Scientist: The target is a bacterial AhpC/TSA family protein, or possibly one domain of it.

Target sequence: MLKPQAKVPELTVKTVGGSDWTLSEQSPEHFTFVFFYRGYHCPICRKYLGSIDQHLDELSALGINAVAISSDSEERATRSKEEWRIGNLPIGYGLSIEDARKWGLYVSKSIKPDEPELFSEPGLFIVRPDGELYAASIQTMPFTRPSIEELIAGFKYIIPNNYPGRGEA

Starting minibinder: GNYEEQLYILQQIKNHKRYLEQETDPEKQRAIHGEAFMLYYYFKDEFSPEIKAKARAVLREAKAYYEEQQRLHRLAQ

Predicted structure:
Amino acid sequence: MLKPQAKVPELTVKTVGGSDWTLSEQSPEHFTFVFFYRGYHCPICRKYLGSIDQHLDELSALGINAVAISSDSEERATRSKEEWRIGNLPIGYGLSIEDARKWGLYVSKSIKPDEPELFSEPGLFIVRPDGELYAASIQTMPFTRPSIEELIAGFKYIIPNNYPGRGEA
Amino acid sequence: GNYEEQLYILQQIKNHKRYLEQETDPEKQRAIHGEAFMLYYYFKDEFSPEIKAKARAVLREAKAYYEEQQRLHRLAQ
Repeated sequence: MLKPQAKVPELTVKTVGGSDWTLSEQSPEHFTFVFFYRGYHCPICRKYLGSIDQHLDELSALGINAVAISSDSEERATRSKEEWRIGNLPIGYGLSIEDARKWGLYVSKSIKPDEPELFSEPGLFIVRPDGELYAASIQTMPFTRPSIEELIAGFKYIIPNNYPGRGEA
Repeated sequence: GNYEEQLYILQQIKNHKRYLEQETDPEKQRAIHGEAFMLYYYFKDEFSPEIKAKARAVLREAKAYYEEQQRLHRLAQ
């Protein structure tokens, strides 16, 4: 299990319409929010990624960049970006199941034809520019994920007060 | 949300009915049927009355099919 105040695993994924995205190459002022999601087959993920995309300017104003990553193929991730109308949020794809497990994500087997054989369940990892984990939210279901509005409200306090990452013991 | 989102979710519910009808494993049938209803309940307050009625009609058909399949499976055991 990844612990706050410790370094996260290295992470590189390809993005839809872009080049490789590498976590250690991100230079946000304060944090990178890494949103792992289930994939194209998840209609509730569509709503959540849309909410993130709508709030990107607010996140950027707080010195926070973001990425959404799945184990989807390029084709499925491209369909997600296009059909879900995700304009600005980078959509990473091709997350290996091995890397999903290194990050501590739950992994599910397919139960219906539109699901890949294996895929990661949701997780949010909040990472400092030097690769230190600040906070994590890991779950098995597509609903009840962290509210983007609540994250923004909380980080407006965390950032100016330099509140430490908790859960380190 | 908007009408485009409502149509998208309605289509996902219809797709789940189709997936249910194509599946033969009773445990997978149970999961697919459950997801169709989960989608409805998660989004229903965002549906217009028209879309809500269409979604409910699809779910009634899916439920009837699902219950008959589970009955036939129990009889075959």

Colleague: All the structures and binding outcomes here are computed, and none has been measured.

Scientist: Should the H16D+P49A mutant be considered a downgrade from the starting design?

Colleague: No, it is a predicted upgrade and becomes the incumbent. In the binder's first helix, His16 lies against target Lys112, and Asp16 turns that contact into a salt bridge. Position 49, in the third helix, has no lasting target contact either way, though alanine generally suits helices better than proline. Either change could be responsible.

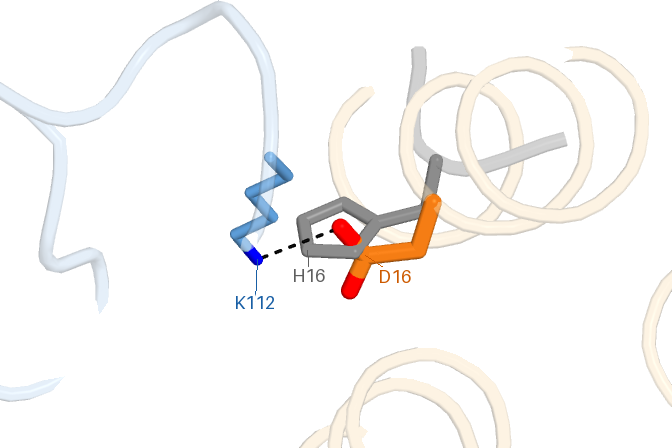
H16D beside target Lys112, with the old side chain gray, the new one orange and target residues blue. Here and below, any dashes link polar atoms that lie close in one sampled model; the text goes by what most predictions agree on, which may be fewer bonds.

Scientist: Does E4K+Y8D show enhanced affinity over the incumbent?

Colleague: No, predicted affinity is diminished. In the first helix, Lys4 gives up Glu4's salt bridge to target Arg85. Asp8 pairs with target Arg46 but lacks Tyr8's packing against that residue and Pro43, and the binder's Glu5 loses its own bridge to Arg46.

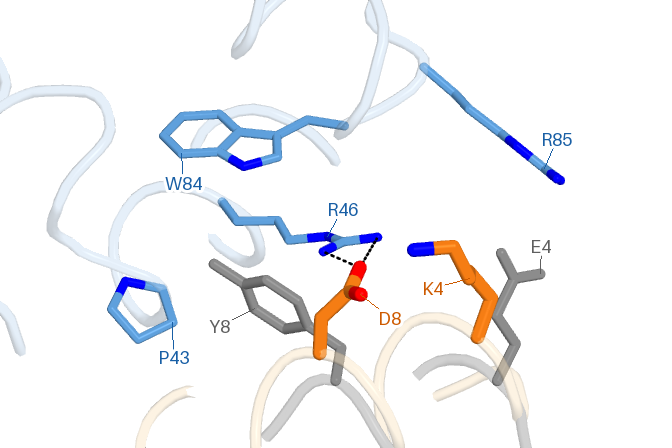
E4K+Y8D with target Pro43, Arg46, Trp84 and Arg85.

Scientist: Which direction does binding move with Y19Q+E46K?

Colleague: Downward, in the prediction. Like Tyr19, the binder's Gln19 rests on the target loop from Lys112 to Asp114, and it adds hydrogen bonds to Asp114. In the second helix, however, Lys46 replaces a salt bridge to target Lys47 with like charges side by side, a plausible cause of the loss.

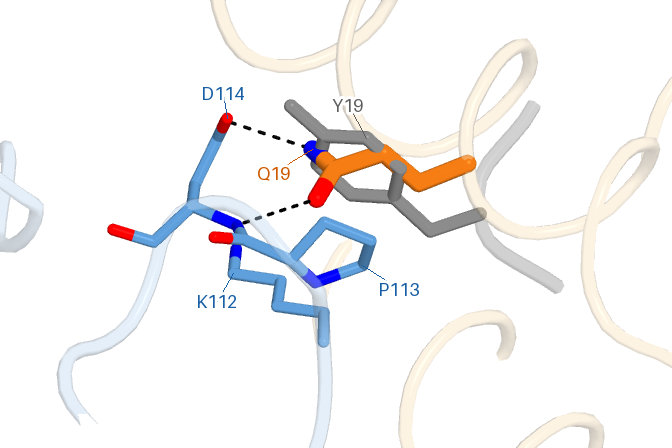
Y19Q with target Lys112, Pro113 and Asp114.

Scientist: Is Q12M+L39G a downgrade?

Colleague: Yes, a predicted downgrade. The binder's Gln12 and Leu39 both meet target Pro43, from different helices. Met12 only grazes it and Gly39 has no side chain to offer, so the mutant probably covers this nonpolar spot less well.

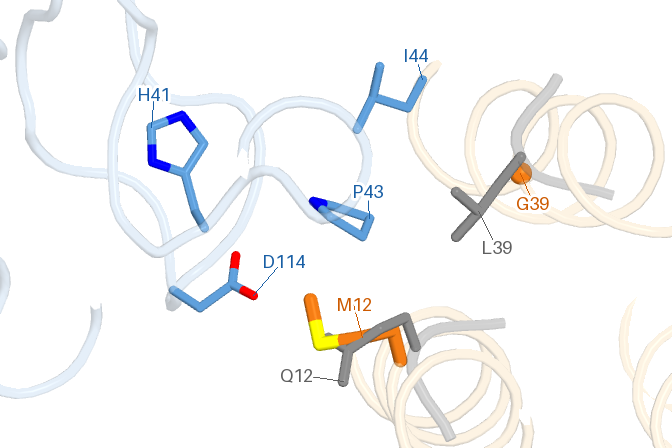
Q12M+L39G with target His41, Pro43, Ile44 and Asp114.

Scientist: Does Y8K+Y42D enhance affinity?

Colleague: No, computed affinity is greatly diminished. Lys8 leaves target Pro43 and Arg46 to pair with Glu83. In the second helix, Asp42 still touches target Ile44 and bridges to Lys47, but loses Tyr42's contact with Phe143. The new charge pairs seem a poor trade for the aromatic rings.

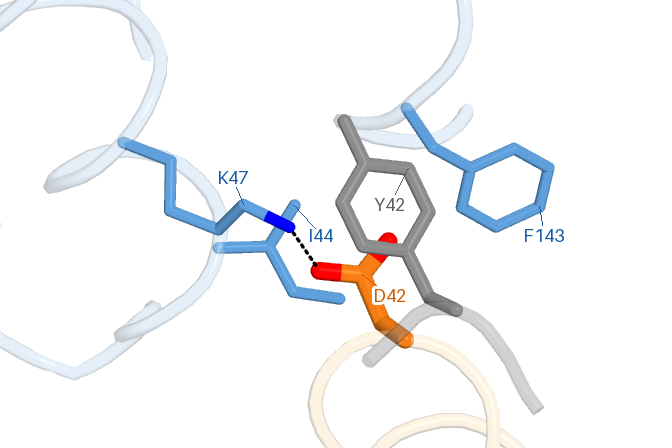
Y42D with target Ile44, Lys47 and Phe143.

Scientist: Which way does binding go with A31E+Y42Q?

Colleague: Downward, as modelled. Glu31, in the second helix, presses on target Ile111, which Ala31 only brushes, and Gln42 keeps Tyr42's partners, target Ile44 and Phe143. No contact partner is lost, but polar side chains may suit these greasy residues poorly.

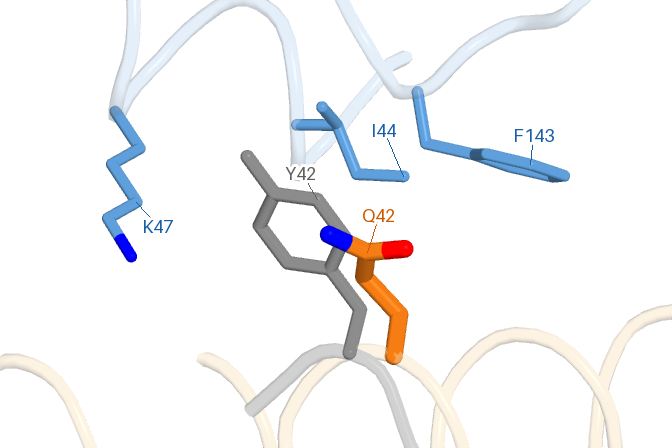
Y42Q with target Ile44, Lys47 and Phe143.

Scientist: Should we count Y8L+L39M as a downgrade?

Colleague: Yes, a large predicted one. Met39 keeps Leu39's contact with target Pro43 and also reaches Ile44, but Leu8 makes no stable contact with the target. I suspect the missing tyrosine, although the two changes aren't separated.

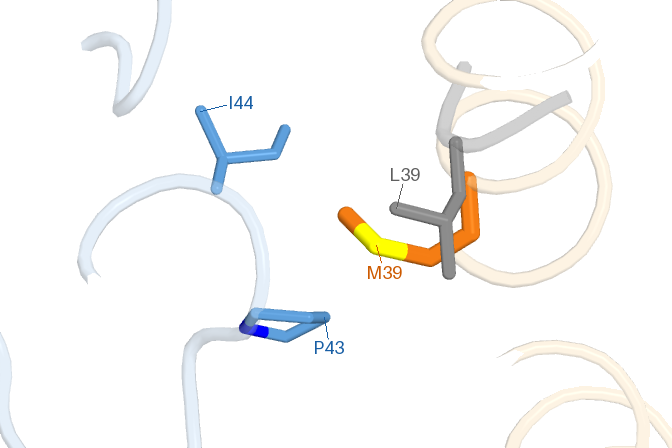
L39M with target Pro43 and Ile44.

Scientist: Is affinity enhanced by E5D?

Colleague: Yes, predicted affinity is enhanced, and Asp5 joins the incumbent. Both acids form a salt bridge from the first helix to target Arg46, so the contacts don't explain the gain. Perhaps the shorter side chain gives up less freedom on pairing.

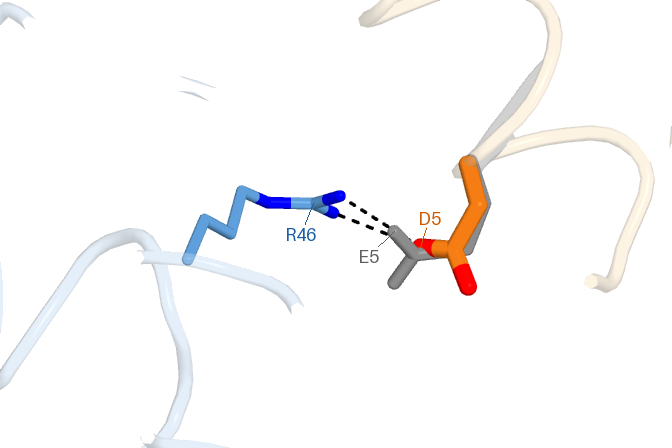
E5D with target Arg46.

Scientist: Where does E4N+I32N take binding?

Colleague: Downward, by the prediction. Neutral Asn4 drops the salt bridge to target Arg85. In the second helix, Asn32 exchanges Ile32's packing on target Ile111 and Lys112 for a hydrogen bond to the Ile111 backbone. Either loss might outweigh that bond.

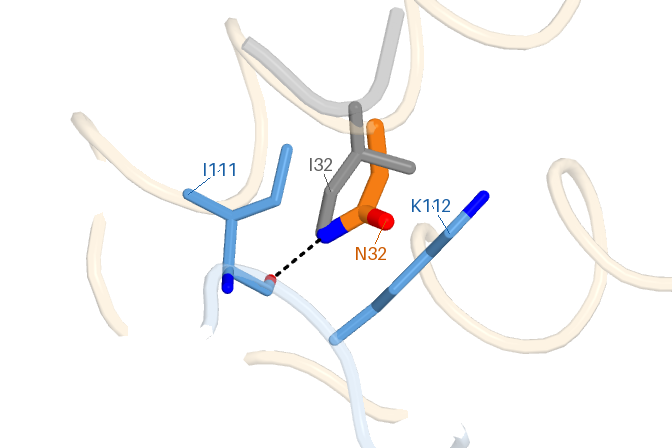
I32N with target Ile111 and Lys112.

Scientist: Is E35D a step down from the incumbent?

Colleague: No, it is essentially a lateral move in the prediction, so Glu35 stays. From the second helix, either acid bridges to target Lys112 while sitting near the like charge of target Glu115. Asp35 loses the packing on Ile111, apparently at little cost.

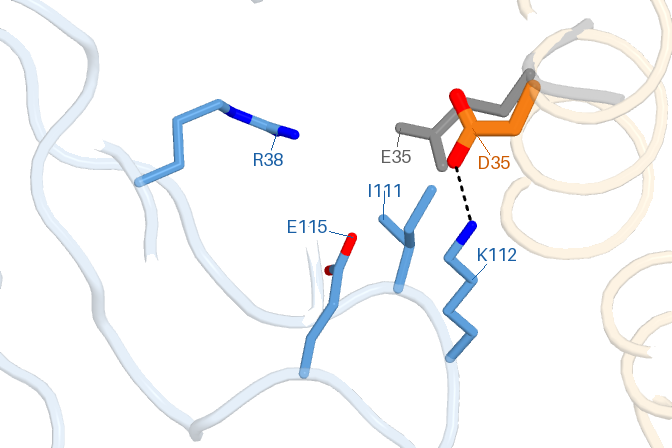
E35D with target Arg38, Ile111, Lys112 and Glu115.

Scientist: Does Y8W show enhanced affinity?

Colleague: No, predicted affinity falls sharply. Trp8 keeps target Pro43 and Arg46, adds Tyr40 and Trp84, and hydrogen-bonds to Glu83. Those contacts don't account for the fall. The larger ring may fit awkwardly, and touching more residues need not mean fitting better.

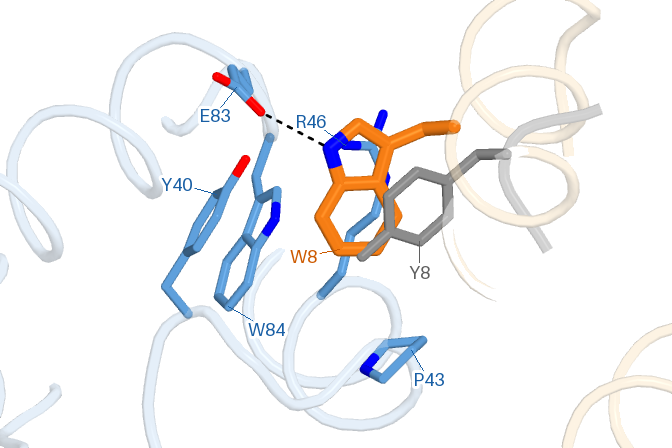
Y8W with target Tyr40, Pro43, Arg46, Glu83 and Trp84.

Scientist: Which direction does binding move with F43Y?

Colleague: Steeply downward, as computed. The binder's Phe43, in the second helix, sits against target Ile44 and Lys47. Tyr43 does too, and hydrogen-bonds to the backbone of target Pro43, while the binder's Ala31 loses touch with Ile111. The hydroxyl may be costly to bury, or may nudge the helix out of place.

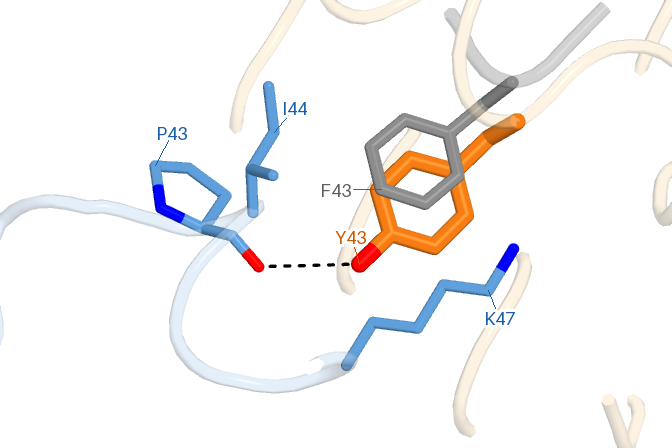
F43Y with target Pro43, Ile44 and Lys47.

Scientist: Would E35Q+F43M be a downgrade?

Colleague: Yes, a major one in the model. Gln35 cannot keep the salt bridge to target Lys112, and flexible Met43 no longer settles against target Ile44 and Lys47. The second helix thus loses both a charge pair and a packed ring, and either could matter.

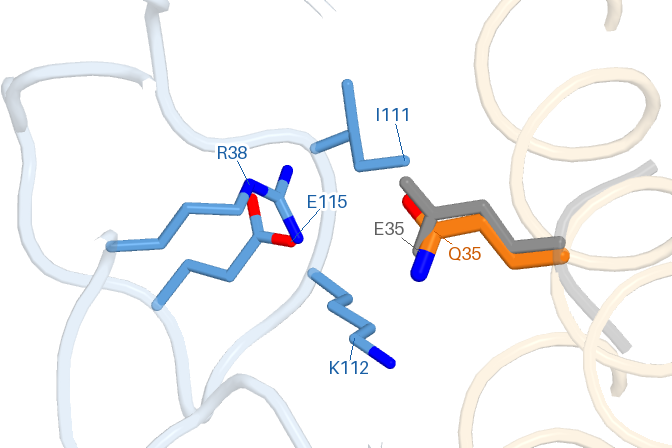
E35Q with target Arg38, Ile111, Lys112 and Glu115.

Scientist: Does Y8R+K28L improve on the incumbent's affinity?

Colleague: No, it is predicted to be diminished. Leu28, in the second helix, sits more firmly on target Ile111 than Lys28 does. But Arg8 abandons target Pro43 and Arg46 to pair with Glu83, close to the like charge of Arg85. Neighboring contacts shift too, with the binder's Gln12 leaving Pro43, which suggests that Tyr8 helps seat the first helix.

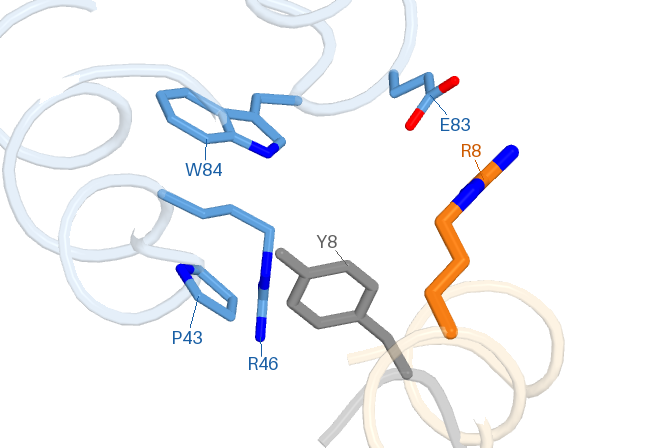
Y8R with target Pro43, Arg46, Glu83 and Trp84.

Scientist: Which way does G34A+M38G move binding?

Colleague: Upward, in the prediction, and both changes enter the incumbent. The contacts don't say why. Position 34 has no regular target partner before or after, and Gly38 only skims target Phe143, where Met38 lies against both Pro142 and Phe143. Alanine may steady the second helix, or removing methionine may relieve crowding.

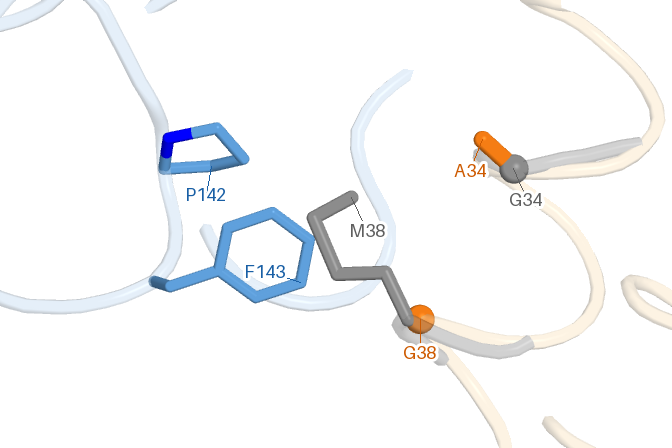
G34A+M38G with target Pro142 and Phe143.

Scientist: Should I9L+A31F be considered a downgrade?

Colleague: Yes, a predicted downgrade. Leu9, in the first helix, grazes target Pro43 just as Ile9 does, and Phe31 meets target Ile111 as Ala31 does. The binder's Leu39 loses target Ile44, so the extra bulk may shift the second helix.

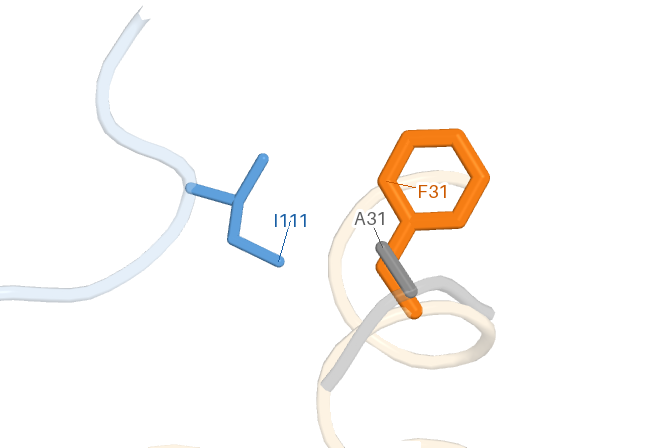
A31F with target Ile111.

Scientist: Is affinity enhanced with F43L?

Colleague: No, modelled affinity is much diminished. Leu43 loses target Ile44 and scarcely reaches Lys47, and a new hydrogen bond from the binder's Tyr8 to target Trp84 doesn't make up for it. Being hydrophobic is apparently not enough here without phenylalanine's reach and flat shape.

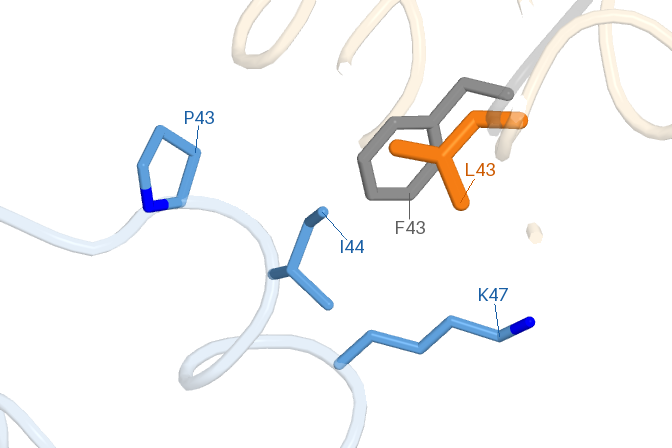
F43L with target Pro43, Ile44 and Lys47.

Scientist: Which design comes out best overall?

Colleague: The one carrying E5D+H16D+G34A+M38G+P49A. It is predicted to bind far better than the start, and its interface is modelled with confidence.

Final sequence: GNYEDQLYILQQIKNDKRYLEQETDPEKQRAIHAEAFGLYYYFKDEFSAEIKAKARAVLREAKAYYEEQQRLHRLAQ

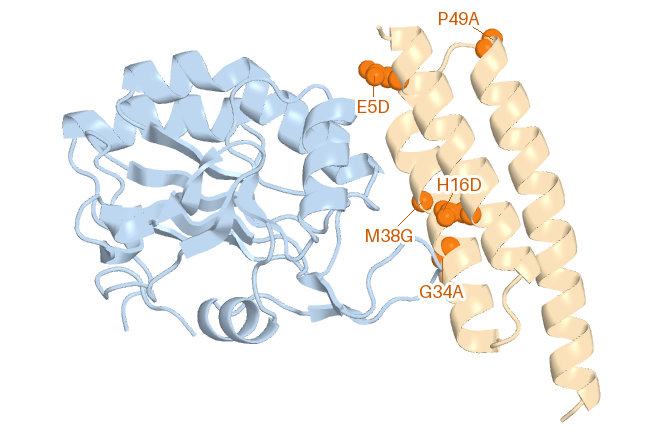
The final complex, with the target pale blue, the binder pale orange and side chains that differ from the start as orange spheres.

Scientist: So what does this target want from a binder?

Colleague: The predictions favor a nonpolar center with acids around it. The binder's Tyr8, Gln12, Leu39, Tyr42 and Phe43 cover the target's Pro43 and Ile44, with Tyr42 extending to Phe143. The clearest preferences are phenylalanine at binder position 43 and tyrosine at 8. Every mutant replacing either fares worse, including the single changes F43Y, F43L and Y8W. The case for Gln12, Leu39 and Tyr42 rests on paired changes.

Around that center, the favored design sets Asp5 against target Arg46, Glu46 against target Lys47, and Asp16 and Glu35 against target Lys112. Aspartate beats glutamate at binder position 5, while either serves at 35. The binder's Tyr19, Lys28, Ala31 and Ile32 line the target loop from Ile111 to Asp114.

The predictions discourage putting positive charge beside the target's basic residues, enlarging binder position 31, and trading packed side chains for polar contacts, though that evidence also comes from paired changes. Extra hydrogen bonds and salt bridges repeatedly appear in mutants predicted to bind worse, so the favored approach is to keep the fit of the aromatic rings and adjust the residues around them.